Interviewer: How does a binder grip a surface crowded with carboxylates, which water already solvates well, and dotted with a few nonpolar side chains? That is the problem at this site on a DUF3052 domain-containing protein.

The target sequence: MAEDIYQDMIRRQPVSATADHAEERTNPAARLGFQPEQVVQEIGFDDDVDQELREAIEEVIGSELVDEEYDDVADAVVLWFRDEDGDLTDALVDATTYVEEGGTILLLTPKTGRDGYVEPSDISEAATTAGLSQTKSVSVGKDWSGSRLATPKAAKSKR

The starting minibinder, of 86 residues: MSISRLFRRAMRQVRLLKRIAKMIRELIRRARRGEGMSEEEYRRELDFLRQHLPSVQERIERLIEELRRMPGAEEQLREVIELLNQ

Predicted complex (target, then binder):
Amino acid sequence: MAEDIYQDMIRRQPVSATADHAEERTNPAARLGFQPEQVVQEIGFDDDVDQELREAIEEVIGSELVDEEYDDVADAVVLWFRDEDGDLTDALVDATTYVEEGGTILLLTPKTGRDGYVEPSDISEAATTAGLSQTKSVSVGKDWSGSRLATPKAAKSKR
Amino acid sequence: MSISRLFRRAMRQVRLLKRIAKMIRELIRRARRGEGMSEEEYRRELDFLRQHLPSVQERIERLIEELRRMPGAEEQLREVIELLNQ
């Protein structure tokens, strides 16, 4: 009864043929893996967030980011995290409760030299401890770095 | 750290606590009906949520203590405690 037929993440291929000409015009949020009609949970909003990035994500998904009042699971999480916000592993574990199995968490941390900077080794360690897989780091503006973390698919596909 | 920021962090943790409790109740309900999960999957998910809950409770307690120590945060503290008790 293990049916992975509708699991089409292997068939979900990025369109690489248009990348050469569209890179300069592509919405950076689309490069982060956000897609139209997604519900995206925002965690850690404060006055230091990158509003251009927020607007870019909202433009791709076609709706506003949802806050803590949203009472359902999201397709993805955007987590703004500064070193002084507490334990990163705890924050990542918290974030997994907001997102569907197989969804992604975009971890946003201040760049080197800014208050609240988080060491990349701490990000890697916290992600591993929280059971998340890092896919890639991305620069998302002048003030924030992004780390794209994948939650595991349902364990059923492994049994 | 400003009162406003500390207050928002505390409120987020209280809402997360309520969310985890709801998830536990739903997981138990699904298991009683035998719907859509193996015993191993149920045990794993329940264990995760049960271990997560005390961690969030501890963080809420620390945030409440921080608010209690801040002059002028009495109203914010009251709101956090009121939400926690709902």

Designer: It faces the site with two helices, the first rich in arginine. Every structure and binding effect discussed here is inferred by computation, not measured.

Interviewer: What happens with the binder replacements R5L, R8M and L16E?

Designer: They are expected to reduce affinity sharply, and the mutant has no reliable pose. Binder Arg5 and Arg8 normally form salt bridges with target Asp46, while Leu16 rests against target Asp94 and Tyr98. Removing positive charges and placing a carboxylate beside Asp94 could both contribute.

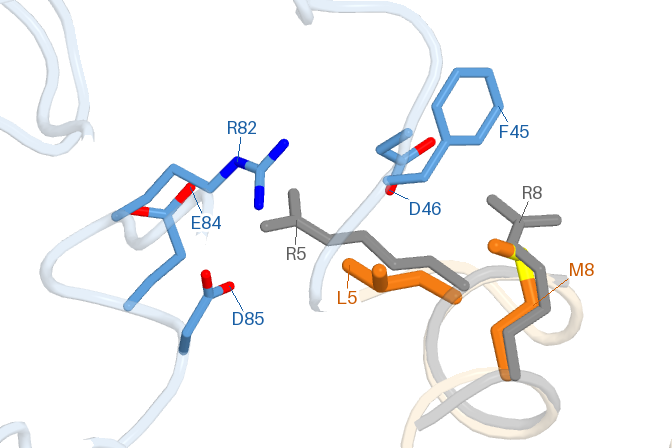
R5L and R8M overlaid on the starting pose near target Asp46 and Glu84, with old side chains gray, new ones orange and target residues blue. Throughout, dashed lines are the polar contacts of just the one model drawn; some don't hold up in repeat predictions, and the text doesn't count them.

Interviewer: And R12F with E45R?

Designer: This pair is predicted to be advantageous and becomes the current lead. Position 12, on the first helix, trades a salt bridge with target Glu68 for packing against target Ile43 and Tyr98, a patch suited to an aromatic ring. On the second helix, E45R removes a negative charge near target Glu101 without adding a lasting contact. Either could explain the gain.

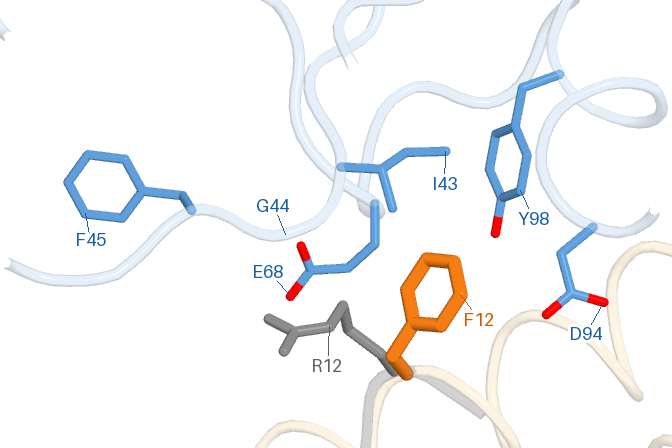
R12F with target Ile43, Glu68 and Tyr98.

Interviewer: What about L16G and R33W?

Designer: They are predicted to be severely damaging, leaving no dependable pose. Arg33 has no stable target partner, so suspicion falls on glycine, which removes Leu16's packing against target Asp94 and Tyr98 and may loosen the helix.

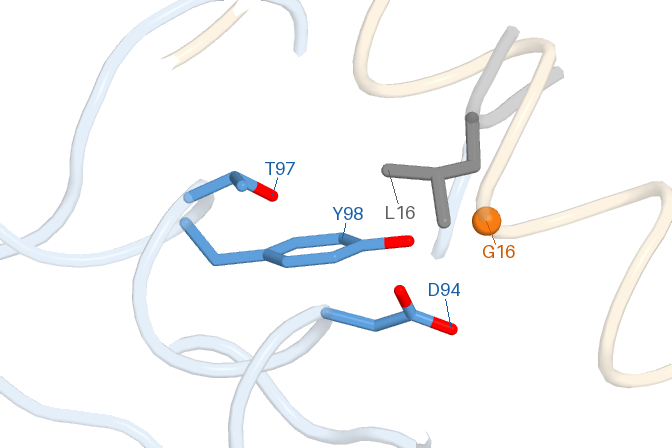
L16G with target Asp94, Thr97 and Tyr98.

Interviewer: How do R9Y, R33E and E41D fare?

Designer: A large reduction in affinity is expected. Arg9 hydrogen-bonds to the backbone of target Asp85, whereas tyrosine only grazes that residue. Position 41 loses a faint contact with target Lys156, and position 33 stays unengaged. These modest changes do not fully explain the drop.

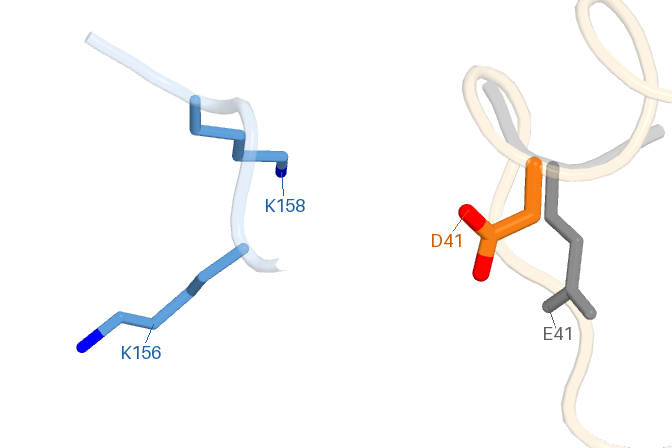
E41D with target Lys156 and Lys158.

Interviewer: What do R45E and R59Y do?

Designer: The mutant is expected to reduce affinity greatly and cannot be placed reliably. Arg59, on the second helix, pairs with target Asp90 and Asp94, which neutral tyrosine cannot do. Since the starting design accommodates Glu45, losing Arg59 seems the likelier cause.

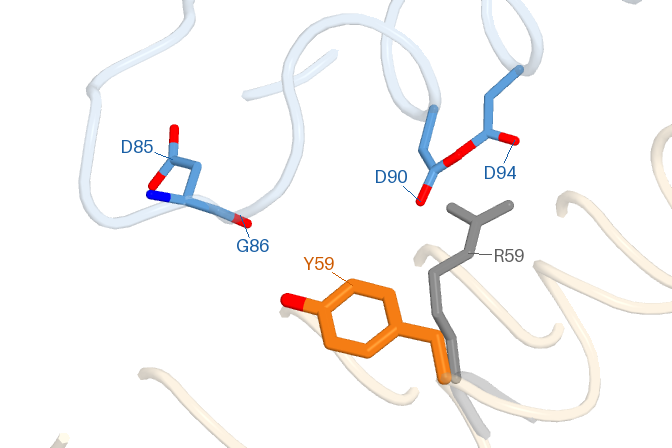
R59Y overlaid on the earlier pose near target Asp90 and Asp94.

Interviewer: And M23N, R45W and R59K?

Designer: These are predicted to be highly damaging, with the pose uncertain. Met23 lies against target Thr97, and asparagine is shorter and more polar. Lysine keeps Arg59's charge but lacks its broad guanidinium group for engaging two carboxylates. Neither effect can be separated from that of Trp45.

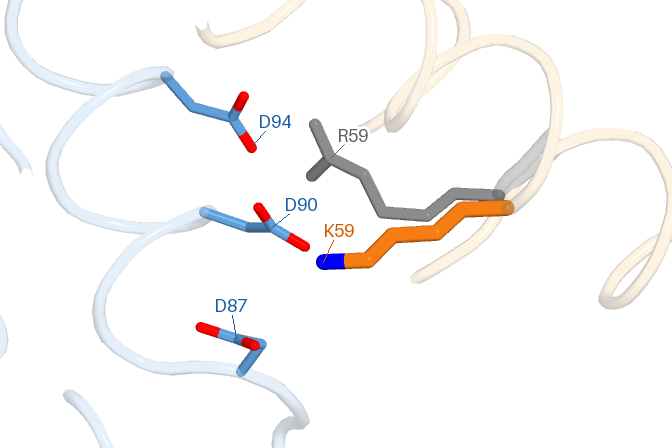
R59K overlaid on the earlier pose near target Asp87, Asp90 and Asp94.

Interviewer: What comes of R19P with R30E?

Designer: Affinity is expected to fall steeply, and no clear pose emerges. Arg19 hydrogen-bonds to the backbones of target Asp72 and Thr97 and leans on target Tyr98. Proline cannot donate those bonds and tends to break helices. Arg30 has no persistent contact to lose.

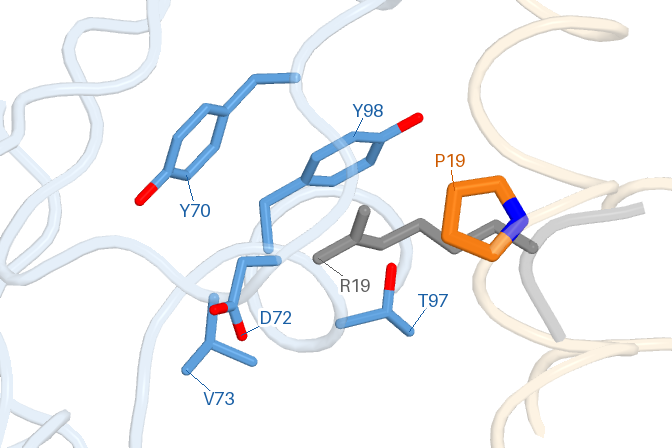
R19P overlaid on the earlier pose near target Asp72, Thr97 and Tyr98.

Interviewer: What about I20L, K22R and P54R?

Designer: Together they are expected to enhance affinity, and all pass into the current lead. Leu20 just brushes target Thr97, Arg22 keeps lysine's salt bridge with target Asp71, and Arg54 finds no regular partner. Meanwhile, binder Arg44 loses target Glu101, and binder Phe48 loses target Val93. The contacts hardly explain the gain; removing proline may steady the second helix.

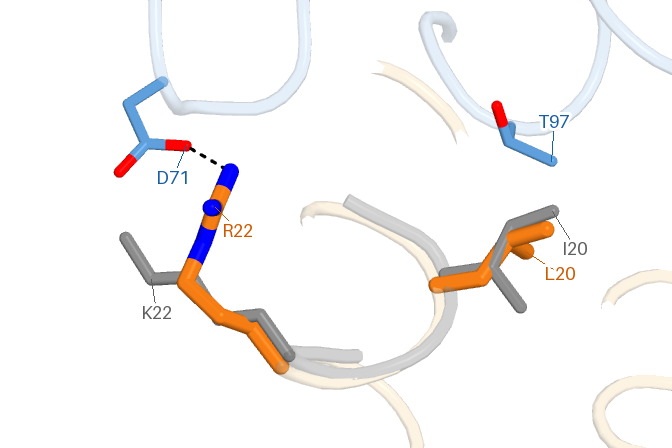
K22R and I20L with target Asp71 and Thr97.

Interviewer: And R15V with H52N?

Designer: That combination is predicted to be very damaging, without a trustworthy pose. In the current lead, Arg15 lies along target Glu68, while His52 touches target Val93 and hydrogen-bonds to target Asp94. The smaller replacements may fall short of those partners.

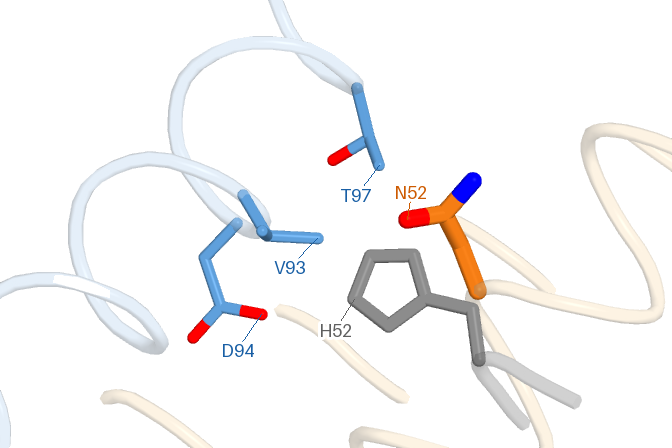
H52N with target Val93, Asp94 and Thr97.

Interviewer: How do R30E and R44E fare?

Designer: They are predicted to be advantageous, so the current lead takes both. Neither position holds the target consistently before or after, so contacts offer no explanation. Perhaps the glutamates ease repulsion within this very positive binder. The result also points to proline as the trouble in the earlier mutant containing R30E.

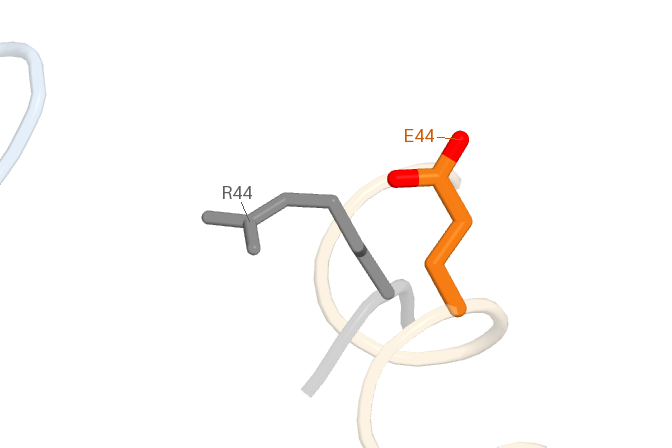
R44E, with no target residue near enough to draw.

Interviewer: What happens with R9P and R19S?

Designer: They are expected to reduce affinity drastically, leaving the pose unresolved. Both arginines donate hydrogen bonds to the target backbone. Serine is probably too short to substitute, and proline may distort the first helix.

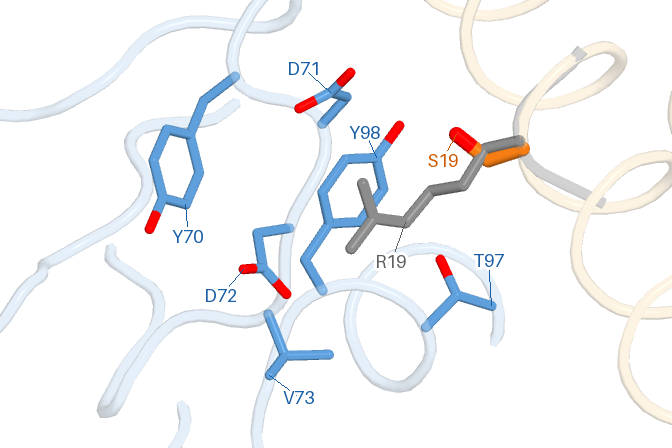
R19S overlaid on the earlier pose near target Asp72, Thr97 and Tyr98.

Interviewer: And R5S, R19K and R59Y?

Designer: Severe damage is predicted, with no convincing pose. The mutant removes the charges that pair Arg5 with target Asp46, Asp48 and Glu84, and Arg59 with target Asp94. Lysine may not reproduce Arg19's hydrogen bonds either, though its share is unknown.

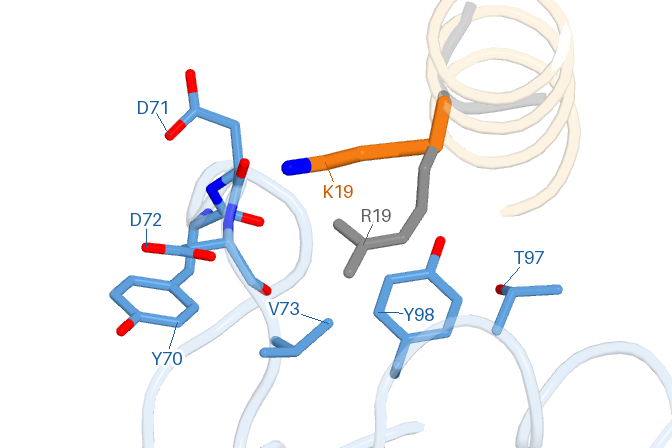
R19K overlaid on the earlier pose near target Asp72, Thr97 and Tyr98.

Interviewer: What do Q57E, E61A and L63A do?

Designer: They are predicted to be tolerated, with little change, so the current lead stays. These second-helix positions make no sustained target contact in either form, which plausibly explains their latitude.

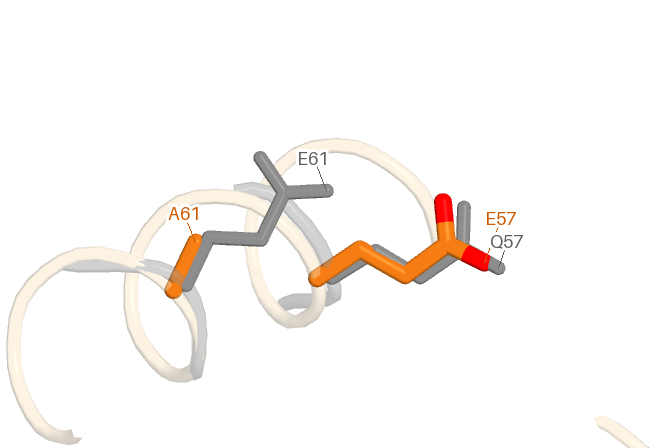
Q57E and E61A, with no target residue near enough to draw.

Interviewer: What about Q13K with L63A?

Designer: Affinity is expected to stay about level, and neither is kept. Gln13's hydrogen bond to target Asp94 disappears, while position 63 remains unengaged. Binder Arg9 swaps its backbone bond to target Asp85 for a salt bridge, and binder Arg59 gains one with target Asp90, possibly compensating.

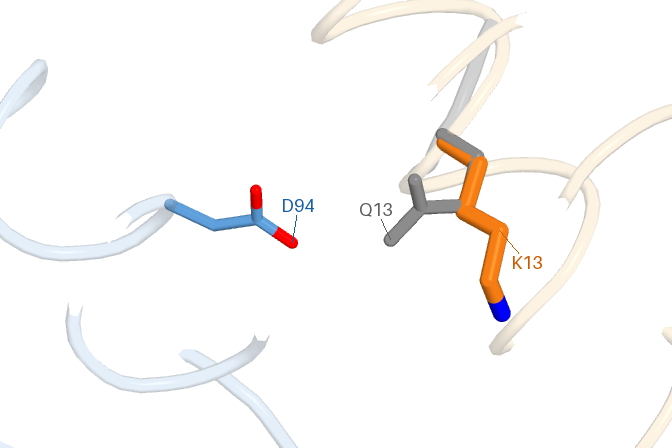
Q13K with target Asp94.

Interviewer: And R9M with E58R?

Designer: The pair is predicted to be tolerated, without gain, and is not carried forward. Met9 loses the hydrogen bond but still lies against target Asp85; position 58 has no firm contact either way. Packing may therefore matter more than charge at position 9.

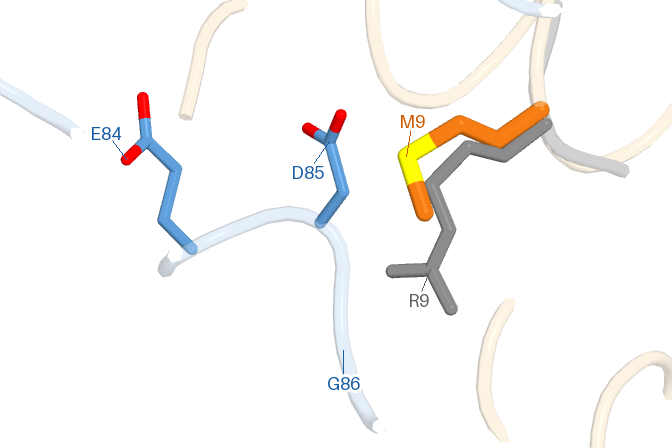
R9M with target Glu84, Asp85 and Gly86.

Interviewer: How do R5Q and F12Y fare?

Designer: They are expected to reduce affinity substantially. Tyr12 keeps phenylalanine's contacts with target Ile43, Glu68 and Tyr98, but Gln5 loses arginine's salt bridges. The binder shifts, and its Gln13 releases target Asp94. Losing Arg5 looks responsible, although the added hydroxyl cannot be cleared.

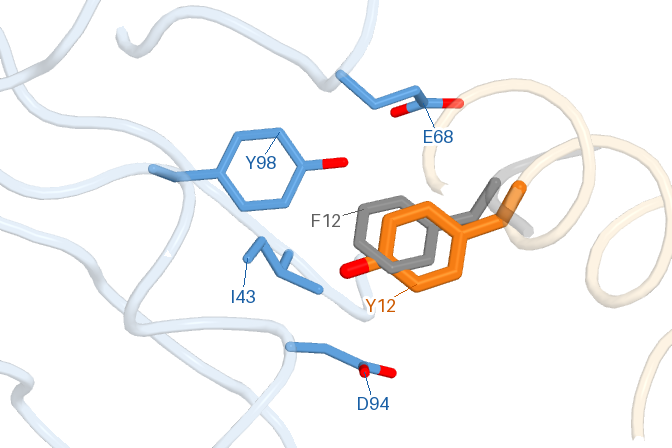
F12Y with target Ile43, Glu68 and Tyr98.

Interviewer: What comes of R19Q and H52R?

Designer: This mutant is predicted to be strongly damaging and has no settled pose. Glutamine lacks Arg19's charge and reach toward the target backbone, while arginine may fit poorly where His52 meets target Val93 and Asp94.

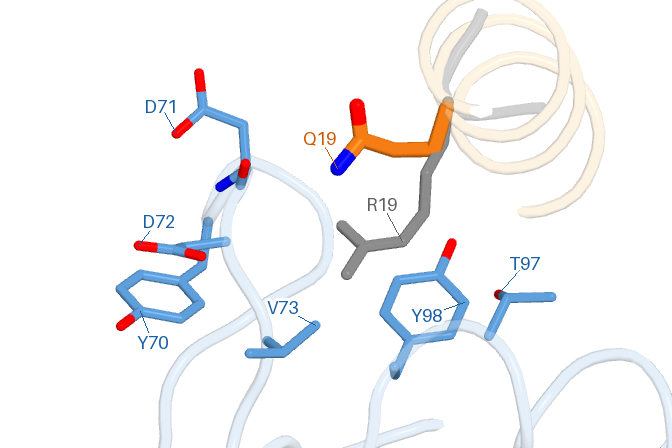
R19Q overlaid on the earlier pose near target Asp72, Thr97 and Tyr98.

Interviewer: And R9E with R19V?

Designer: Much lower affinity is expected, with the placement in doubt. Valine's side chain cannot make Arg19's hydrogen bonds, and Glu9 would bring negative charge beside target Asp85, probably repelling it.

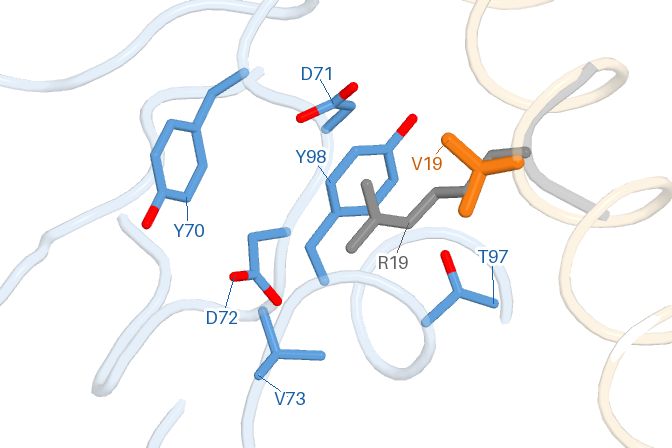
R19V overlaid on the earlier pose near target Asp72, Thr97 and Tyr98.

Interviewer: Which design comes out best overall?

Designer: The one carrying R12F, I20L, K22R, R30E, R44E, E45R and P54R. Together they are expected to enhance affinity greatly over the start, and the interface is modelled with confidence.

Its sequence: MSISRLFRRAMFQVRLLKRLARMIRELIREARRGEGMSEEEYRERLDFLRQHLRSVQERIERLIEELRRMPGAEEQLREVIELLNQ

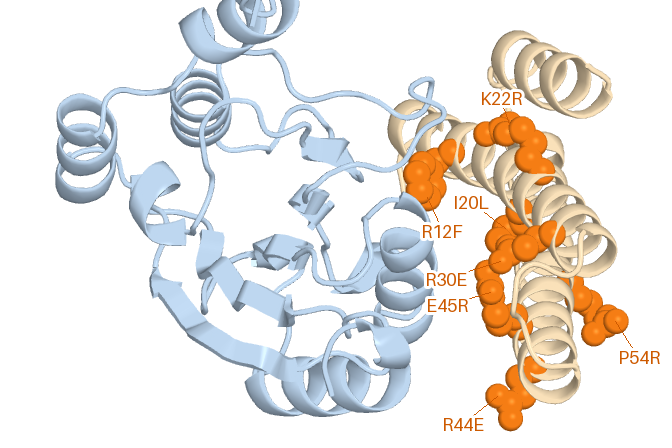
The final complex, with the target pale blue, the binder pale orange and side chains that differ from the start as orange spheres.

Interviewer: So what does this target want from a binder?

Designer: The predictions favor arginines around a small nonpolar center. Binder Arg5 and Arg8 engage the acidic cluster around target Asp46, Arg15 pairs with target Glu69, and Arg59 with target Asp94. Binder Arg19 reaches the target backbone, while Gln13 and His52 hydrogen-bond to target Asp94. At the center, binder Phe12, Leu16 and Met23 cover the surface around target Ile43, Tyr98 and Thr97.

Position 9 appears to accept methionine, position 13 lysine, and several noncontacting second-helix positions can vary. The predictions disfavor removing Arg5, Arg19 or Arg59, replacing His52, facing target carboxylates with acids, and putting proline or glycine in the first helix. Because the replacements come in groups, each single-position preference remains an inference.